Substitutions in an antibody Fv against a DUF4176 protein

The target, a DUF4176 domain-containing protein from Erysipelotrichales: MLKEGTMVYFLMNGYVMSGQIMNVEGNEKEYTFSIEGYSGCEGPHVIYSNQIHYTVFLSQQEAEKYKDNPQMYLAAYC

The starting Fv, numbered sequentially along each chain: VH: EVQLQQSGPELVKPGASVKMSCKASGYTSDLYRMNWVKQSHGKSLEWIGRIETIDDDTFYNQKFKGKATLTVDKSSRTAHMELRSLTSADSALYFCVRADAPDGLAMQYWGQGTTVTVSS VL: DILLTQSPAILSVSPGERVSFSCRASQSVRKFLHWYQQRTNGSPRLVIKYASTLESGIPSRFSGSGSGTDFTLSINSVESEDIADYYCQQSLKTPITFGGGTKLEIK

Predicted starting complex, target first:
Amino acid sequence: MLKEGTMVYFLMNGYVMSGQIMNVEGNEKEYTFSIEGYSGCEGPHVIYSNQIHYTVFLSQQEAEKYKDNPQMYLAAYC
Amino acid sequence: EVQLQQSGPELVKPGASVKMSCKASGYTSDLYRMNWVKQSHGKSLEWIGRIETIDDDTFYNQKFKGKATLTVDKSSRTAHMELRSLTSADSALYFCVRADAPDGLAMQYWGQGTTVTVSS
Amino acid sequence: DILLTQSPAILSVSPGERVSFSCRASQSVRKFLHWYQQRTNGSPRLVIKYASTLESGIPSRFSGSGSGTDFTLSINSVESEDIADYYCQQSLKTPITFGGGTKLEIK
Repeated sequence: MLKEGTMVYFLMNGYVMSGQIMNVEGNEKEYTFSIEGYSGCEGPHVIYSNQIHYTVFLSQQEAEKYKDNPQMYLAAYC
Repeated sequence: EVQLQQSGPELVKPGASVKMSCKASGYTSDLYRMNWVKQSHGKSLEWIGRIETIDDDTFYNQKFKGKATLTVDKSSRTAHMELRSLTSADSALYFCVRADAPDGLAMQYWGQGTTVTVSS
Repeated sequence: DILLTQSPAILSVSPGERVSFSCRASQSVRKFLHWYQQRTNGSPRLVIKYASTLESGIPSRFSGSGSGTDFTLSINSVESEDIADYYCQQSLKTPITFGGGTKLEIK
């Protein structure tokens, strides 16, 4: 389970972006969170923990692998 | 591209355990999820659980906790599912289903299925 | 658990007709809904992922639409090879769940 304040990385328009997670809710295996300052969706974007490593990443290097793949952009999943 | 070969059919007595295998061949990602799915009488599909290859973490459908155990041997590209304390209700077709990055939330690659028949 | 309700149970159409399959979720699954084709004696095959994205190798006559709770799979001109059972599946929450399926028949 990621702690509040953990830095995560995501793709937006071909660029790697980052932000701290907040509003962590759920249990150690299945939880939700949001990313502070994320504006890629209209309204709040609640992210599910099963998106980690697929649309939200734990390092810049991990995210860079997919920057040319629009299917991996976080806004595709609002 | 990825092909999944499952082990052959199993005919077993009630109370026994079976351990089936699912081996990947072809080009494959190092980041994937291996799911297992039960199909009874060609009816609805039931998700048993998955194993995450990034950290070997497992997620089980509550119905199958204590029934199924999922493991993966990354060096041989082989996943296993063990079913224990078998009853006639466990007679079914069991699929391994692989989801490779970037499509880790979709079930892309299906094995041919392993039939389990529990008879007494 | 998120319940997926597919209707109707059976669709019977003539070759060349358009057909639509319905899947309704008991709560929003956003776009985390996928469609599978299973021919008799075959394994399921991914057709549409993430509500509307066509899987590689699937004919362009297949399409998907929807978001939230109401989803549609369409075949714009049915061919005999499309005879199969079709299932929807959500991947938003565990347990991962499937719809009960819709059988496509050609009359």

The site is mostly loops. The heavy chain meets the target's Lys29, His53, Tyr54, Gln71 and Met72, the light chain meets its Glu30, Tyr48 and Tyr77, and both converge on its Asn50. Every structure and outcome here comes from computation, and none has been measured. We compare each mutant with the parent sequence, the best design up to that point.

We begin with heavy-chain G104F in CDR-H3, where the glycine only grazes the target's Tyr54. The sequence containing it is predicted to bind far more loosely, so we keep glycine. No reliable complex emerges, perhaps because the loop needs glycine's flexibility or has no room for a ring.

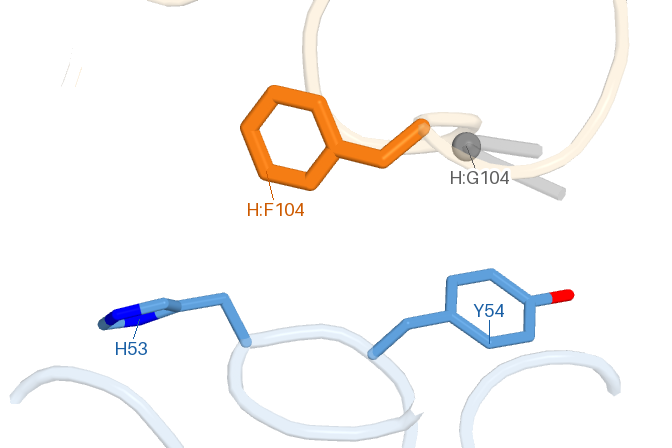
Heavy-chain G104F near the target's His53 and Tyr54, with the old side chain gray, the new one orange and target residues blue. Each close-up shows one of several predicted models, with close polar atoms joined by dashes; the discussion ignores those that don't recur across predictions.

Light-chain R30N, in CDR-L1, replaces an arginine that rests on the target's Tyr48 and hydrogen-bonds to the backbone at Val46 and Tyr77. This substitution favors predicted binding and enters the parent sequence. The asparagine lies against target Tyr77 and bonds to the backbone there and at Cys78, while heavy-chain Arg33 and Arg50 gain hydrogen bonds to target Asn50. A short, neutral amide may fit better beside the target's tail.

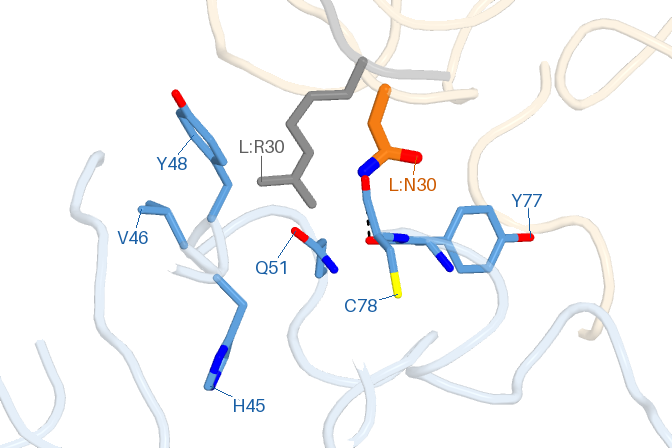
Light-chain R30N with the target's Val46, Tyr48, Tyr77 and Cys78.

Now we combine heavy-chain S29F, at a serine with no lasting target contact, and light-chain N30E, at that same asparagine. The pair is predicted to be very unfavorable for binding and is dropped. The complex cannot be modelled with confidence. Glutamate may be repelled by the carboxylate ending the target chain, but the phenylalanine could equally be responsible.

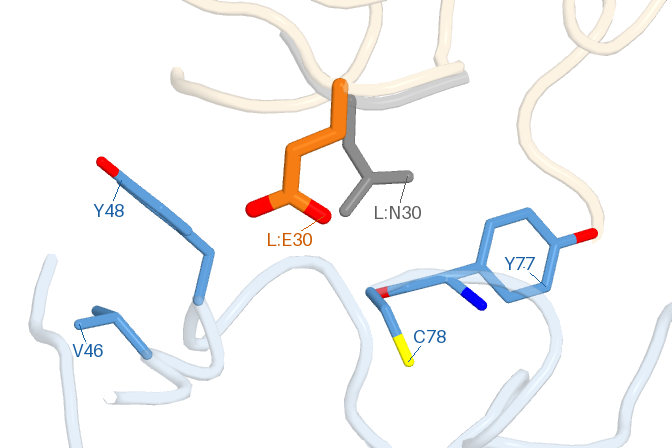
Light-chain N30E laid onto the parent's pose, near the target's Tyr48, Tyr77 and Cys78.

Light-chain F32I/Y50D replaces two rings that touch the target's Tyr77, with Phe32 also reaching target Gln51 and Tyr50 reaching target Gln71. This mutant is expected to bind more loosely, and both rings stay. Neither replacement holds a contact, and heavy-chain Asp103 loses its hydrogen bond to target Gln71. Lost aromatic surface is the likely cost, though we cannot divide it between the two.

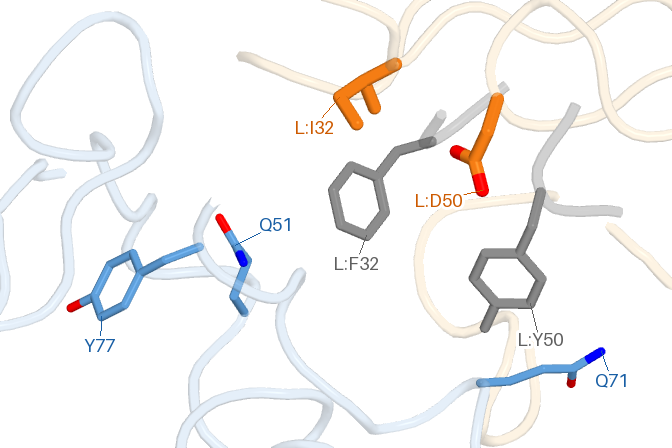
Light-chain F32I/Y50D with the target's Gln51, Gln71 and Tyr77.

Heavy-chain L31Y changes a CDR-H1 leucine that, in the parent sequence, just brushes the target's His53, Tyr54 and Tyr66. It favors binding in the model and is carried forward. The tyrosine settles against target His53, and that firmer contact may outweigh a hydrogen bond lost between heavy-chain Arg33 and target Asn50.

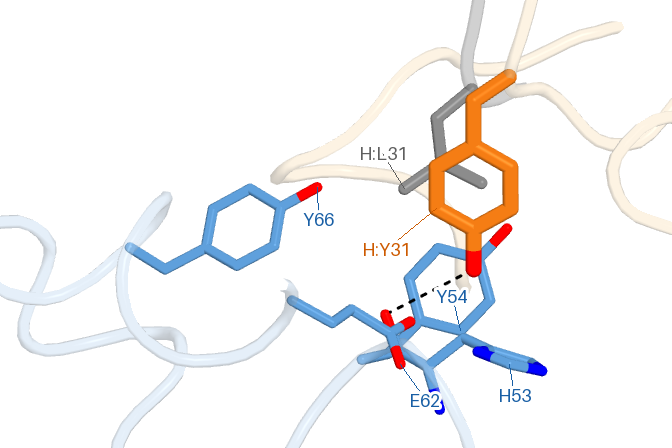
Heavy-chain L31Y with the target's His53, Tyr54, Glu62 and Tyr66.

Heavy-chain Y31L/L105F takes that tyrosine off the target's His53 and also replaces a CDR-H3 leucine lying against target Tyr54. The combination is predicted to be favorable and becomes the parent sequence. Leu31 now touches target Tyr54, while Phe105 spans target Asn50, Gln51 and Tyr54. Only Phe105 separates this mutant from the earlier Leu31 parent, so we can credit it, probably because its broad face covers more of the site's center.

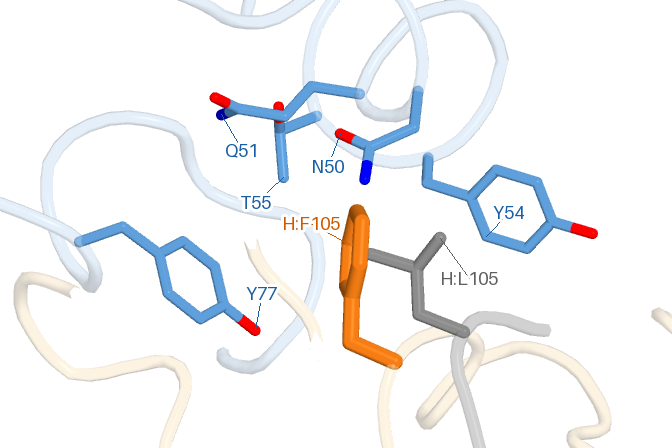
Heavy-chain L105F with the target's Asn50, Gln51, Tyr54, Thr55 and Tyr77.

Heavy-chain F105T exchanges that ring, on the target's Asn50, Gln51 and Tyr54, for a small polar side chain. The mutant is predicted to bind much more loosely, so phenylalanine stays. Threonine scarcely reaches target Asn50 and presumably leaves a gap.

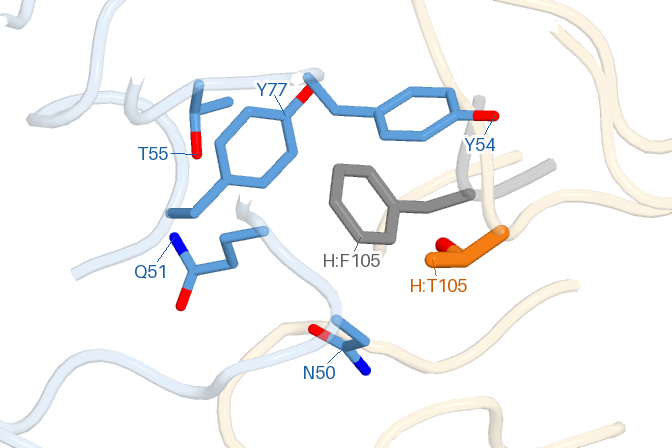
Heavy-chain F105T with the target's Asn50, Gln51 and Tyr54.

Next we pair heavy-chain L31G with light-chain L92M. The first leucine touches the target's Tyr54; the second, in CDR-L3, touches target Tyr48 and makes a backbone hydrogen bond to target Asn50. Together the substitutions strongly disfavor predicted binding, and neither is kept. Glycine makes no stable contact. Methionine preserves the backbone bond but trades Tyr48 for target Tyr77, which light-chain Phe32 and Tyr50 both lose. Either change could be costly.

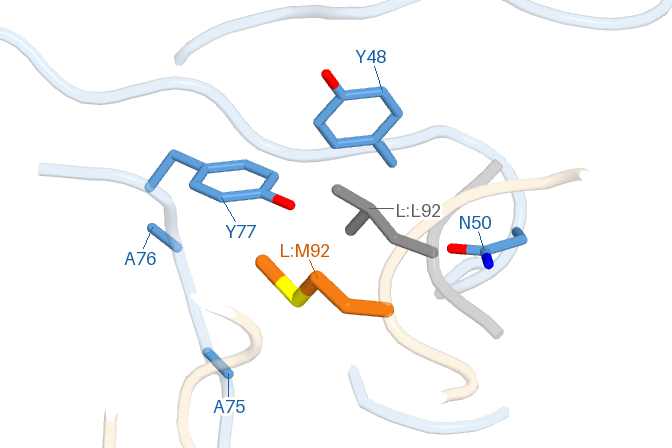
Light-chain L92M with the target's Tyr48, Asn50 and Tyr77.

Heavy-chain I54R, in CDR-H2, replaces an isoleucine resting against the target's His53. It is computed to be very unfavorable for binding, and we keep isoleucine. Yet arginine retains that contact and adds hydrogen bonds to the target backbone at Ser49 and Ile52. The contacts do not explain the result, though partly burying a charge may be expensive.

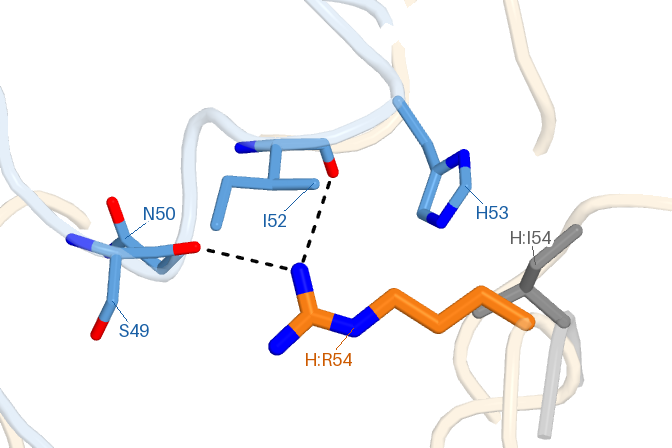
Heavy-chain I54R with the target's Ser49, Ile52 and His53.

Heavy-chain Y32L changes a CDR-H1 tyrosine that only skims the target's Tyr54. This sequence is predicted to bind far more loosely and is set aside. It yields no dependable binding arrangement, so the tyrosine may matter mainly by supporting the antibody's own loops.

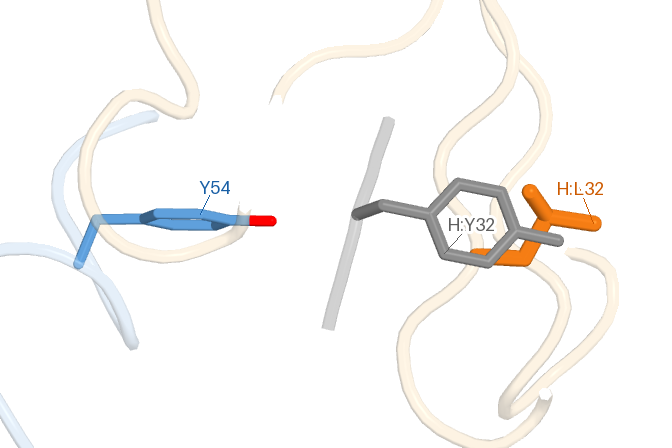
Heavy-chain Y32L laid onto the parent's pose, beside the target's Tyr54.

Heavy-chain F105Y adds a hydroxyl to the ring covering the target's Asn50, Gln51 and Tyr54. It strongly disfavors modelled binding, and the parent sequence stands. Tyrosine keeps those neighbors, reaches target Tyr77 and hydrogen-bonds to the backbone of target Asn50, while heavy-chain Pro102 loses target Asn69. This hardly accounts for so large a decline; perhaps the hydroxyl crowds the space or is costly to strip of water.

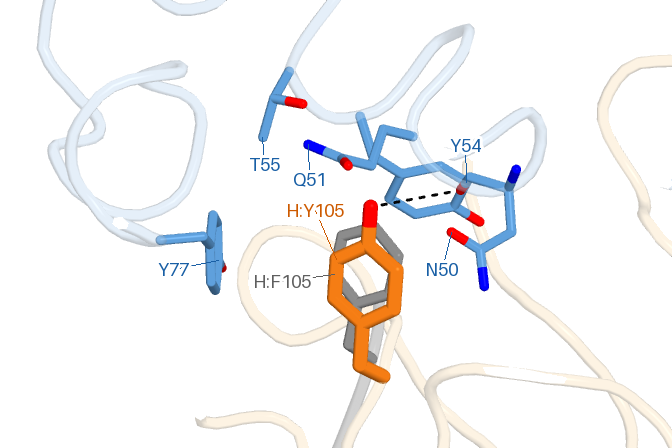
Heavy-chain F105Y with the target's Asn50, Gln51, Tyr54 and Tyr77.

Light-chain L92A/K93T shortens two residues lying against the target's Tyr48, the first also bonded through its backbone to target Asn50. The pair is predicted to be unfavorable and is discarded. Both still touch Tyr48, and light-chain Ser28 and Asn30 gain contacts there, but the bond to Asn50 disappears. That loss or the reduced bulk may be responsible, and we cannot single out either substitution.

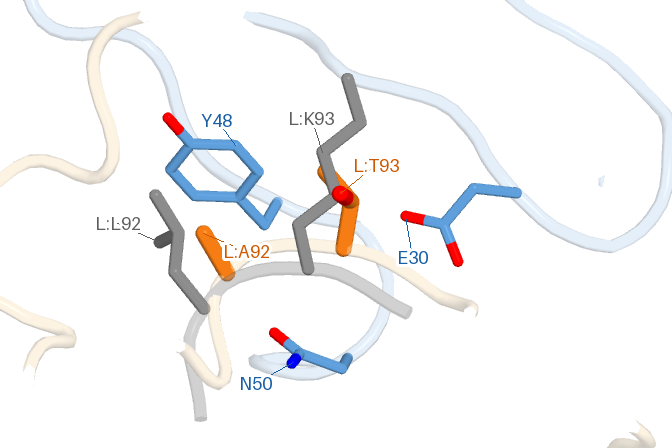
Light-chain L92A/K93T with the target's Glu30, Tyr48 and Asn50.

Heavy-chain L31F returns us to the leucine on the target's Tyr54. The mutant is expected to bind more loosely, so leucine remains. Phenylalanine touches both target His53 and Tyr54, leaving the decline unexplained. Tyrosine helped here when heavy-chain position 105 was leucine, so the difference may lie in its hydroxyl or in the surrounding residues.

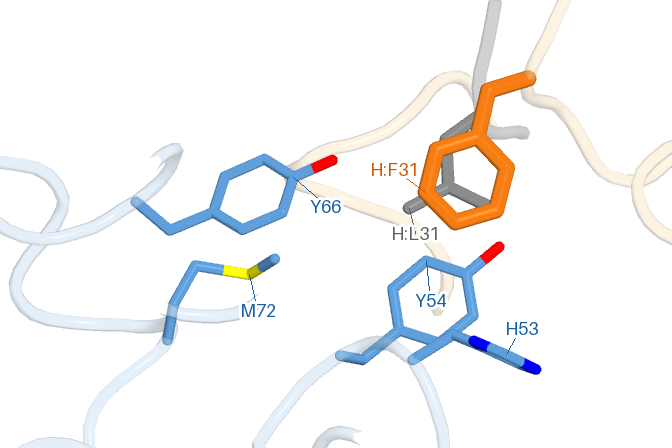
Heavy-chain L31F with the target's His53, Tyr54, Tyr66 and Met72.

Now we combine heavy-chain T53N, at a CDR-H2 threonine without a stable target contact, and light-chain L92F, at the leucine meeting the target's Tyr48 and Asn50. They favor predicted binding and join the parent sequence. Asn53 stays clear of the target, while Phe92 keeps the backbone bond and spreads across target Tyr48, Ala75 and Tyr77. The antibody shifts: heavy-chain Tyr32 and light-chain Gln27 gain hydrogen bonds to target Tyr54 and Tyr48, respectively, and light-chain Phe32 and Tyr50 leave target Tyr77. The new ring is a plausible cause, but neither substitution is tested alone.

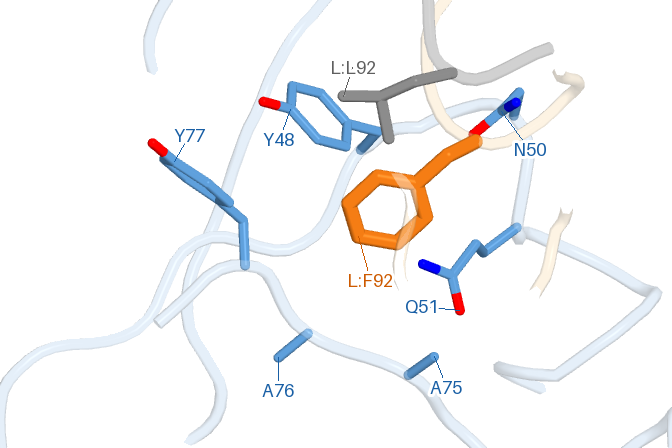
Light-chain L92F with the target's Tyr48, Asn50, Ala75 and Tyr77.

Heavy-chain A101L enlarges a CDR-H3 alanine that touches the target's Tyr66. It is predicted to be very unfavorable for binding, and alanine stays. No trustworthy complex forms in the model, which suggests there is little room here.

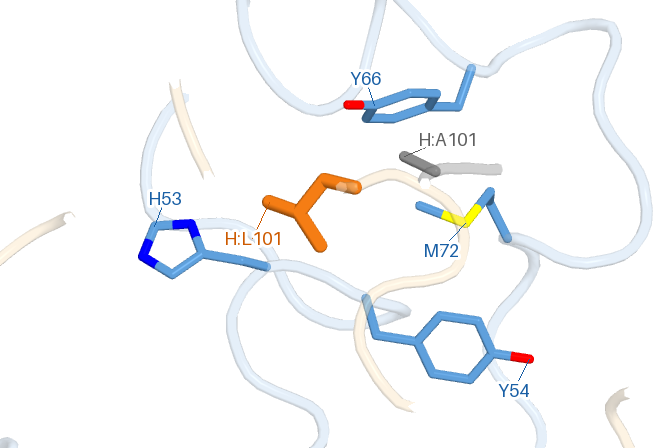
Heavy-chain A101L with the target's His53, Tyr54, Tyr66 and Met72.

The best design therefore carries heavy-chain T53N/L105F and light-chain R30N/L92F. Its interface is modelled with confidence, and it is predicted to bind far better than the starting Fv.

Its sequence is: VH: EVQLQQSGPELVKPGASVKMSCKASGYTSDLYRMNWVKQSHGKSLEWIGRIENIDDDTFYNQKFKGKATLTVDKSSRTAHMELRSLTSADSALYFCVRADAPDGFAMQYWGQGTTVTVSS VL: DILLTQSPAILSVSPGERVSFSCRASQSVNKFLHWYQQRTNGSPRLVIKYASTLESGIPSRFSGSGSGTDFTLSINSVESEDIADYYCQQSFKTPITFGGGTKLEIK

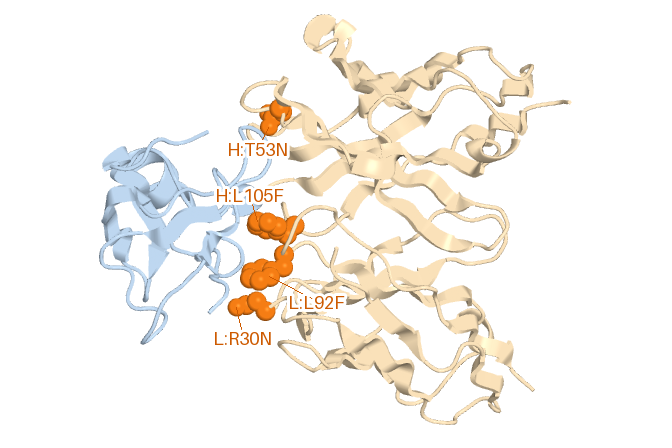
The whole final complex, with the target pale blue, the binder pale orange and side chains that differ from the start as orange spheres.

So what does this target want? The predictions favor phenylalanine at heavy-chain 105, over the target's Asn50, Gln51 and Tyr54, and, less certainly, at light-chain 92, across its Tyr48, Ala75 and Tyr77. They prefer asparagine to arginine at light-chain 30, near the target's tail. They favor keeping heavy-chain Leu31, Tyr32 and Ile54 around target His53 and Tyr54, along with the aromatic pair at light-chain 32 and 50. The untested polar contacts persist from start to finish, including heavy-chain Asp57's salt bridge to target Lys29 and the hydrogen bonds from heavy-chain Arg33 to the target Asn50 backbone and from Asp103 to target Gln71.

On the heavy chain, the predictions argue against bulk at 101 and 104, arginine at 54, and threonine or tyrosine at 105. They favor a close, nonpolar fit at these central contacts, where an added hydrogen bond is no guarantee of improvement.